The target is hemerythrin from Arcobacteraceae, possibly a single domain of the protein.

Target sequence: MLINKELLPLVDMDFMNETHFEDVDLINELHQSIVTYEKDSSNENFEILKLQYKNWQNHTINHFKTEEDEMQKKGFFAYPFHKGEHDSNLYEIDTVWKNFEAKKDINELKNYIEKDLVDWLTNHILSMDTVTARFFKTGMSPCGMH

Starting minibinder sequence: MSEKKFTKEELETMAKEFLSKAEKKSERLAEIMKGFIEIIETDDPKKKKELKKKAKNDVITLFLNITDEKLGEEFSNFAANVLFN

A model of the two together, with the target as the first chain:
Amino acid sequence: MLINKELLPLVDMDFMNETHFEDVDLINELHQSIVTYEKDSSNENFEILKLQYKNWQNHTINHFKTEEDEMQKKGFFAYPFHKGEHDSNLYEIDTVWKNFEAKKDINELKNYIEKDLVDWLTNHILSMDTVTARFFKTGMSPCGMH
Amino acid sequence: MSEKKFTKEELETMAKEFLSKAEKKSERLAEIMKGFIEIIETDDPKKKKELKKKAKNDVITLFLNITDEKLGEEFSNFAANVLFN
Repeated sequence: MLINKELLPLVDMDFMNETHFEDVDLINELHQSIVTYEKDSSNENFEILKLQYKNWQNHTINHFKTEEDEMQKKGFFAYPFHKGEHDSNLYEIDTVWKNFEAKKDINELKNYIEKDLVDWLTNHILSMDTVTARFFKTGMSPCGMH
Repeated sequence: MSEKKFTKEELETMAKEFLSKAEKKSERLAEIMKGFIEIIETDDPKKKKELKKKAKNDVITLFLNITDEKLGEEFSNFAANVLFN
């Protein structure tokens, strides 16, 4: 199990925390598919890995869209920056798969999932998701909270 | 439009304009803006990446303390165009 969701940081909005737990479940399943392919690089295991990667990628697209729609609905002042982090991550997710599909370098894919993605997710939750969830809950800038 | 990619010269112009506003509002924001100008002017990809990492941390701290929502939204748009372009 790559990510222990019992240790995942929480934000002030339940719907965001629930989506983060779903992300972790998919990432852990994807990681298992990577380990399986690393041990046995058959065409069957490649197709399972591809399916798991695309399923996780599509869930991430929908997750970000839901947050972005709520940010726009509520007029979140930092929407352009938070969306920028989302778009940058989606670009990397897509690029990593295309590179793996071309090169079949499982070690590069494994390193991306085990280190880069885990670091990105943790930092994103603790930073922009925390700021955004507080805004969703209060509807006010930090100054107005006093 | 939201899909517009800005040239280096356009980003420099936006940065100079925003720095002028920032100097009137906050010494801290003006310092952050000087860091963004350095990113725009840096050609070395490795150095640019390190500068962007520092700048992202500064942005988060700013958003937690921002008092001028309109300035924050304008800065948010500018910062996104520099960091994620």

All structures and effects on binding described here are a prediction model's estimates, presumably reasonable ones, and none has been measured.

The first candidate makes the swap F63I in helix 3 of the starting binder, which serves as the template until a better design replaces it. The variant's predicted binding to the target underperforms the template's. Binder F63 lies against target F77, A78, F81 and M128, and isoleucine keeps these neighbors except for F81. The hydrogen bond from binder S76 to the backbone of target F81 also disappears. Both side chains are hydrophobic, so the difference probably lies in the reach and flat shape of the ring. The template keeps F63.

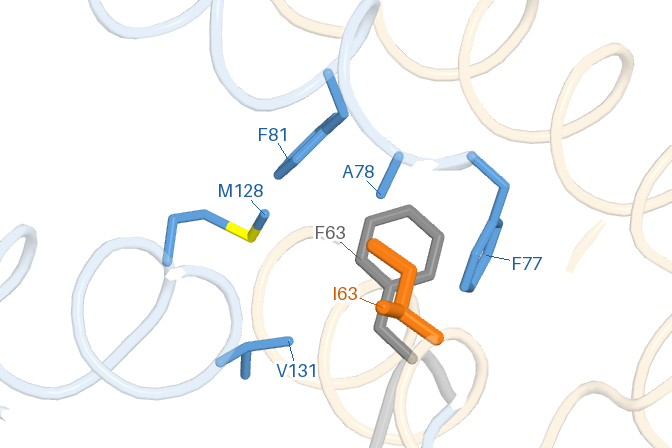
F63I beside target F77, A78, F81, M128 and V131, with the old side chain in gray, the new one in orange and the target's residues in blue. Only one of the repeated predictions is pictured each time, with dashes for its possible hydrogen bonds; a bond that most other predictions lack is treated as absent in the text.

Under E73D, in helix 4, predicted affinity for the target goes down sharply. Binder E73 only grazes target F77, and aspartate grazes target F76 and F77. More telling is binder S76, whose backbone hydrogen-bond partner changes from target F81 to F77, while binder I60 gains target F81 and binder F63 gains target V131. Aspartate has the same charge as glutamate but is shorter and less suited to a helix, and it may seat the binder differently. The swap is dropped.

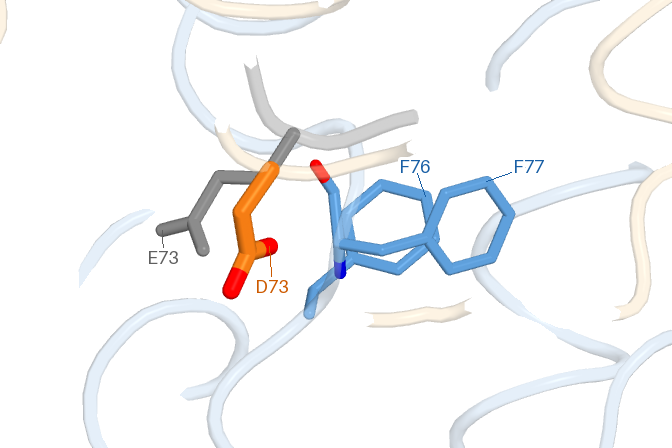
E73D with target F76 and F77.

Computed for F84M, in the binder's C-terminal loop: weaker binding to the target. The phenylalanine covers target F81, G84, E85 and S88 along one helix. Methionine no longer reaches S88, and a new contact between binder A80 and target F81 does not compensate. Because target G84 has no side chain, it plausibly leaves a shallow patch that a broad ring covers better than a flexible chain. Binder F84 stays.

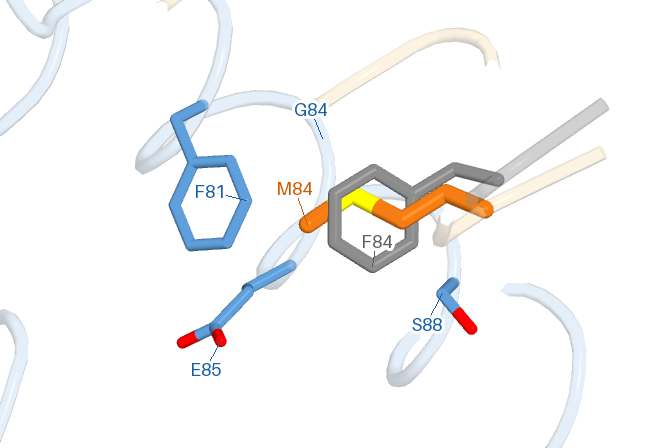
F84M with target F81, G84, E85 and S88.

Under G72V, in helix 4, the interface with the target is expected to become weaker. Valine rests against target F77, which glycine only brushed, and binder I60 and F63 pick up target F81 and V131, respectively. However, binder I60 leaves target M128, binder N77 leaves target P80, and binder S76 loses its hydrogen bond to target F81. The added bulk seems to win a local contact by disturbing the wider fit, and the template retains glycine.

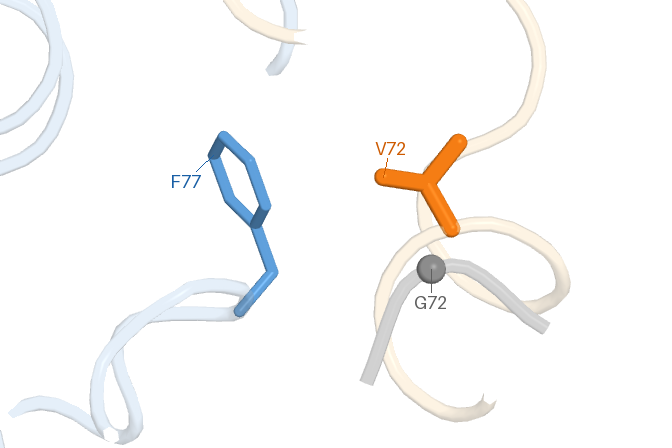
G72V with target F77.

With A80K, also in helix 4, the candidate likely ranks alongside the template in predicted binding. Lysine touches target P80 just as alanine does. Elsewhere, binder E3 comes near target D87, a pairing of like charges with no evident net cost. Lysine's long hydrocarbon stem may preserve the proline contact while holding its charge out of the way. Since nothing is gained, the template is unchanged.

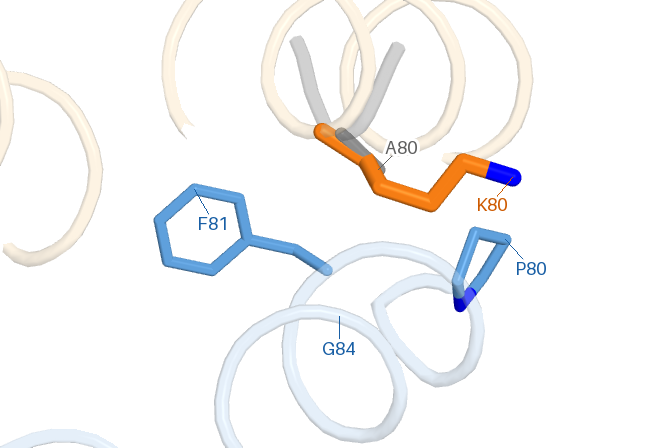
A80K with target P80, F81 and G84.

The S76L variant's modelled binding falls far short of the template's. From helix 4, binder S76 fits against target A78 and P80 and hydrogen-bonds to the backbone of target F81. Leucine touches target F77, A78 and F81 but has no hydroxyl to make that bond. Around it, binder I60, F63 and I66 lose target M128, F81 and F77, respectively. Even in hydrophobic surroundings a backbone group needs a partner, and a small polar side chain appears to provide one without crowding its neighbors. Serine is retained.

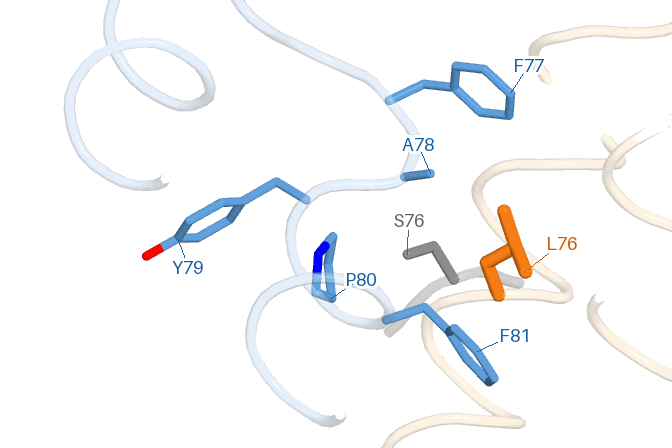
S76L with target F77, A78, Y79, P80 and F81.

Under A80V, computed affinity for the target goes down. Valine keeps alanine's contact with target P80, and binder K56 gains one with target F81, so the contacts do not explain the decline. One possibility is that valine, which branches close to the backbone, suits helix 4 less well than alanine or lysine. It is not carried forward.

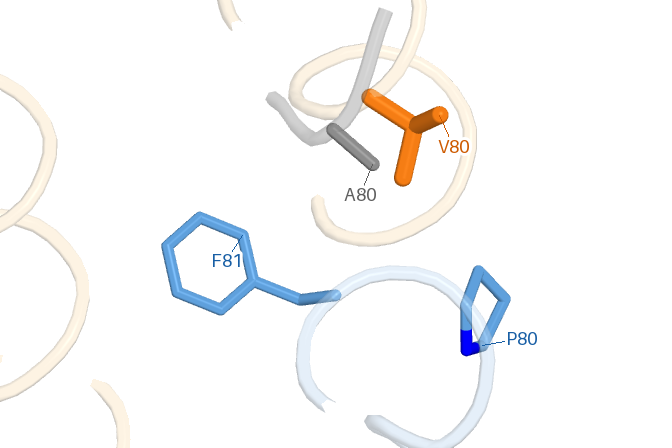
A80V with target P80 and F81.

Computed for A80D: much weaker binding to the target. The residue still meets target P80, and again the contacts offer no explanation. Lysine is tolerated here, so merely carrying a charge is unlikely to be the problem. Aspartate holds a negative charge close to the backbone, where the nearby proline could shield it from water, and it also forms helices poorly. The template keeps A80.

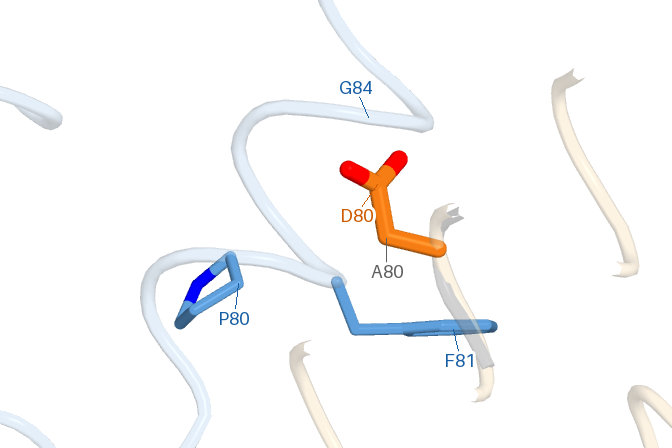
A80D with target P80, F81 and G84.

Under F84V, the interface is predicted to become far weaker. The original ring spans target F81, G84, E85 and S88, but the valine candidate cannot be placed reliably on the target, so its contacts are unknown. Together with the milder loss for methionine, this suggests that the binder's terminal loop needs a large side chain to cover this stretch of target helix. Phenylalanine remains.

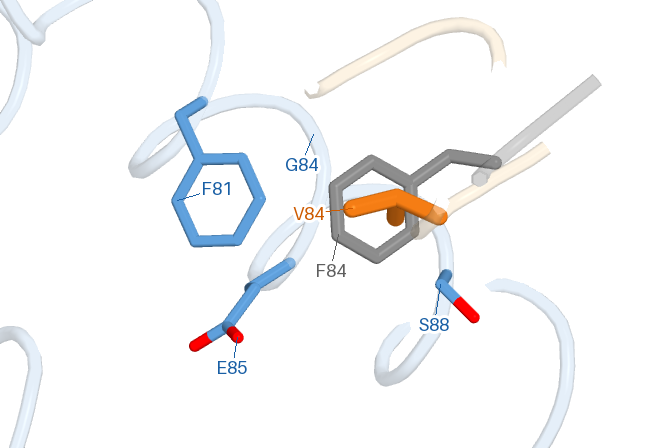
F84V with target F81, G84, E85 and S88.

With F63V, the candidate likely ranks far below the template in predicted binding. Valine holds on to target F77 and A78 but reaches neither F81 nor M128. Target F81 also loses its hydrogen bond with binder S76 and its contact with binder A79. The decline from phenylalanine to isoleucine to valine follows side-chain size, as would be expected if this position fills a hydrophobic hollow. The swap is discarded.

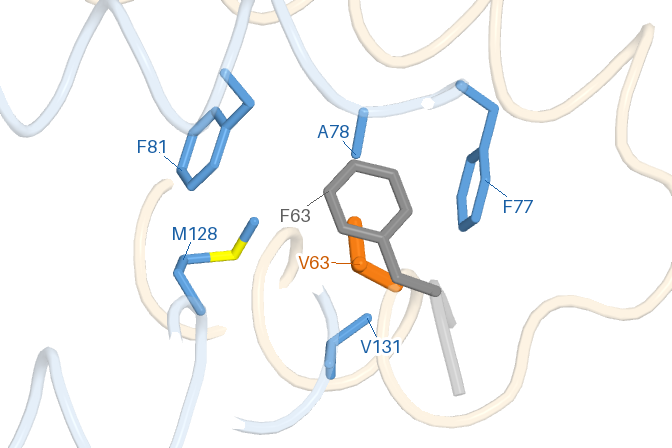
F63V with target F77, A78, F81, M128 and V131.

The L64I variant's computed binding underperforms the template's. Binder L64, in helix 3, leans on target V131, whereas isoleucine only skims target P142. Binder I60 takes up the contact with V131, and binder I66 parts from target F77. Leucine and isoleucine are isomers, so the likely cause is shape: moving the branch toward the backbone changes which surface the side chain can meet. Leucine stays.

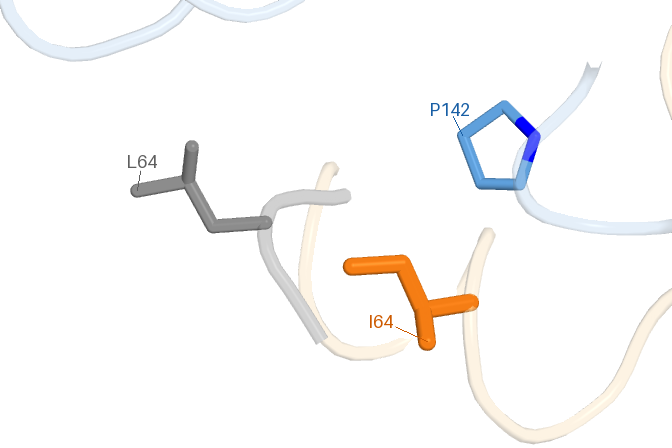
L64I with target P142, the old binder superimposed on the new pose.

Under N57I, in helix 3, predicted affinity for the target goes up. Neither asparagine nor isoleucine makes a lasting contact with the target, so direct interactions do not account for the gain. Asparagine is a relatively poor helix former, and replacing it may steady the helix that presents binder V59, I60, F63 and L64. This candidate becomes the template.

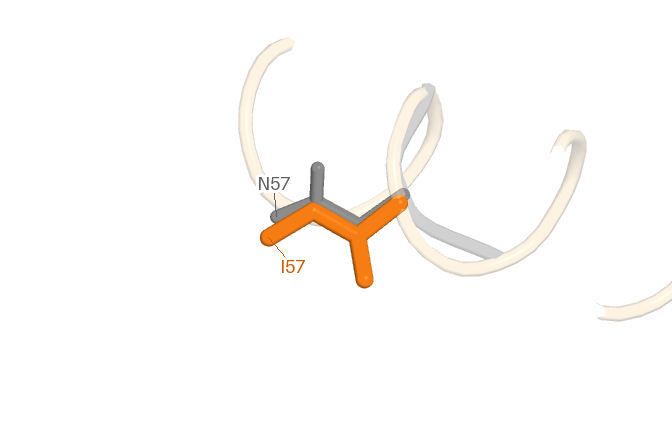
N57I, with no target residue near enough to be shown.

Computed for I66M, in the loop after helix 3: tighter binding to the target. Both residues lie against target F77, so any advantage is not a matter of new partners. Methionine is unbranched and flexible, and its sulfur interacts well with aromatic rings, which may let it settle more comfortably on that phenylalanine. The template now carries N57I+I66M.

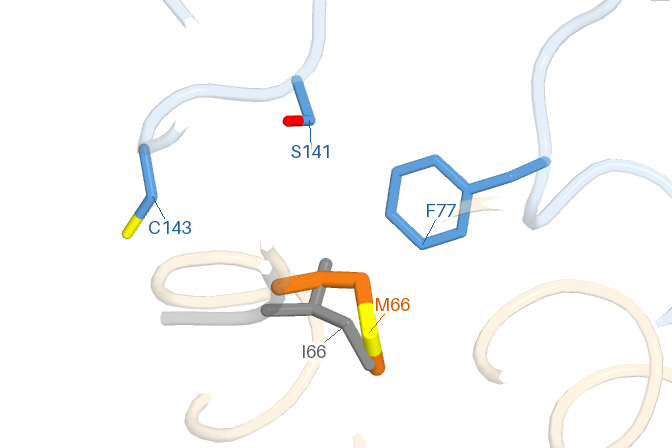
I66M with target F77, S141 and C143.

Under V59I, in helix 3, the interface is expected to become weaker than the new template's. Isoleucine touches target F81, as valine does, while the template's contact between binder M1 and target P80 is lost. These changes say little about the cause. Several binder side chains already surround target F81, and there may be no room for an extra carbon. V59 is kept.

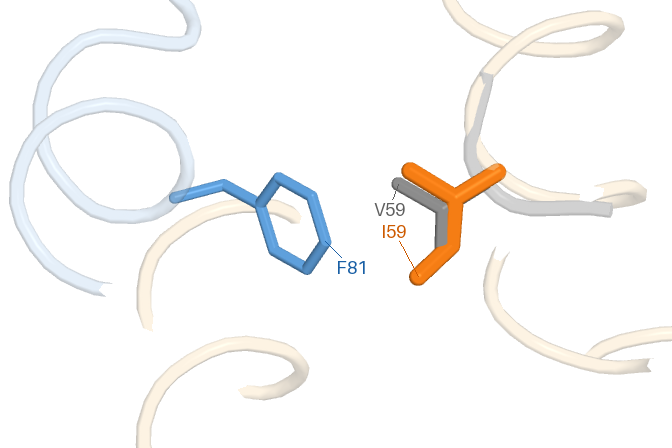
V59I with target F81.

With S2I, in the binder's N-terminal loop, the candidate likely ranks level with the template in modelled binding. Neither residue engages the target consistently. Binder M1 again comes away from target P80, this time without a penalty, which suggests that the contact contributes little. The swap is not adopted.

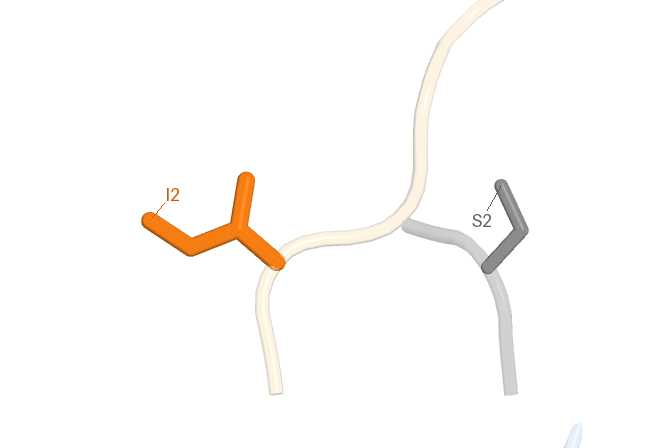
S2I, with the old binder superimposed on the new pose and no target residue near enough to be shown.

When F63I is made in the N57I+I66M template, the variant's predicted binding underperforms that template's by a wide margin. Here isoleucine keeps all of the ring's partners, target F77, A78, F81 and M128. Yet the hydrogen bond from binder S76 to target F81 is lost once more, along with the contact of binder M1 with target P80. Touching the same residues need not mean fitting them equally well, and the ring may help set the spacing for that bond. F63 stays in place.

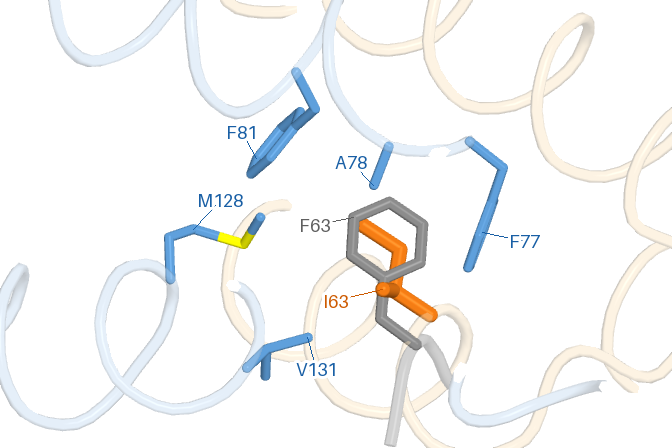
F63I in the N57I+I66M template, with target F77, A78, F81, M128 and V131.

Under E73D in this same template, computed affinity goes down steeply. Binder E73 now rests against target F77, while aspartate makes only glancing contact with target F77 and P80. Binder E69 loses target F77, and binder M1 loses target P80. As before, binder S76 trades its hydrogen bond to target F81 for one to the backbone of target F77, and binder I60 and F63 gain target F81 and V131. The recurrence suggests that the shorter side chain encourages a less favorable seating. Glutamate is retained.

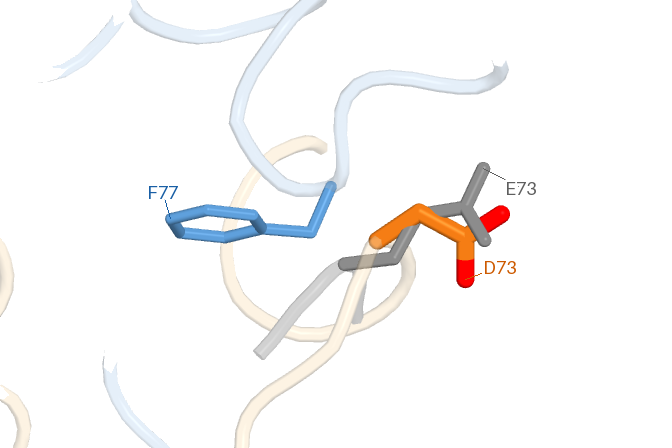
E73D in the N57I+I66M template, with target F77.

Computed for V59L: weaker binding to the target. Leucine preserves valine's contact with target F81. Binder K56 gains a salt bridge with target E85 and binder A80 reaches target F81, while binder M1 leaves target P80. The added interactions would not lead one to expect a decline, but isoleucine fares similarly, so the space beside target F81 probably suits the smaller valine. The swap is dropped.

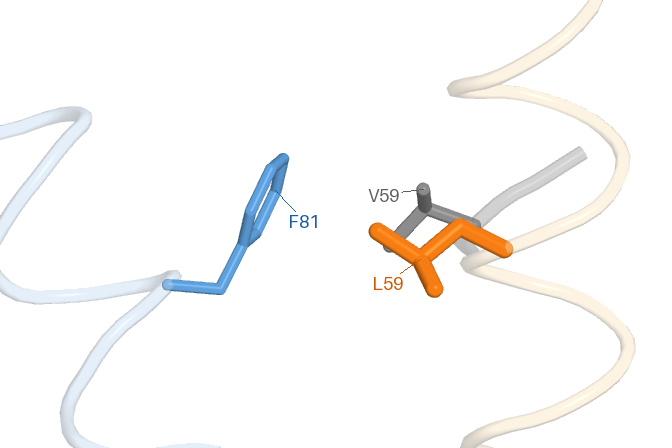
V59L with target F81.

The best design overall is N57I+I66M, which is predicted to bind far better than the starting binder.

Final sequence: MSEKKFTKEELETMAKEFLSKAEKKSERLAEIMKGFIEIIETDDPKKKKELKKKAKIDVITLFLNMTDEKLGEEFSNFAANVLFN

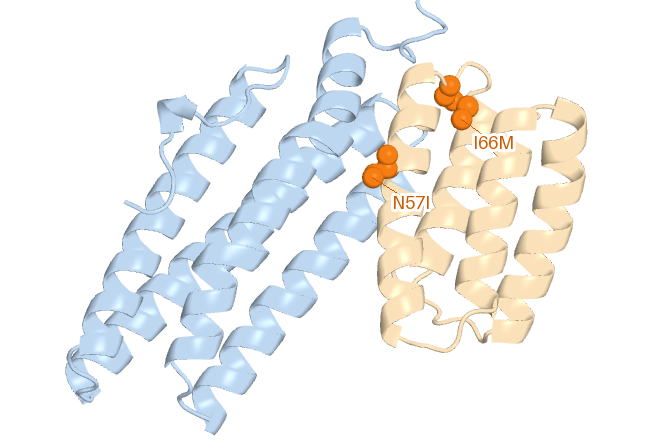
The final complex, with the target in pale blue, the binder in pale orange and the side chains of the N57I and I66M swaps as orange spheres.

The predictions favor a binder that covers the largely hydrophobic target patch of F77, A78, P80 and F81. In the confidently modelled final interface, binder V59, F63, A79, L83 and F84 surround target F81, and binder F63, M66, E69 and E73 gather around target F77. Binder I60 and L64 extend the contact to target S127, M128 and V131. Hydrogen bonds run to the target's backbone, from binder S76 to A78 and F81 and from binder E69 to S141.

Among the side chains tried on the binder, the predictions prefer aromatic rings at 63 and 84, a small hydroxyl-bearing residue at 76, valine at 59, leucine at 64, glycine at 72 and the full length of glutamate at 73. They also favor flexible methionine at 66 and isoleucine at 57, although the latter has no steady target partner. Position 80 accepts alanine or lysine but fares worse with valine and much worse with aspartate. The changes to avoid are shrinking the rings, adding bulk at 59, 72 or 76, and shortening E73. Every candidate that loses the hydrogen bond between binder S76 and target F81 is predicted to bind more weakly, whatever contacts it gains elsewhere.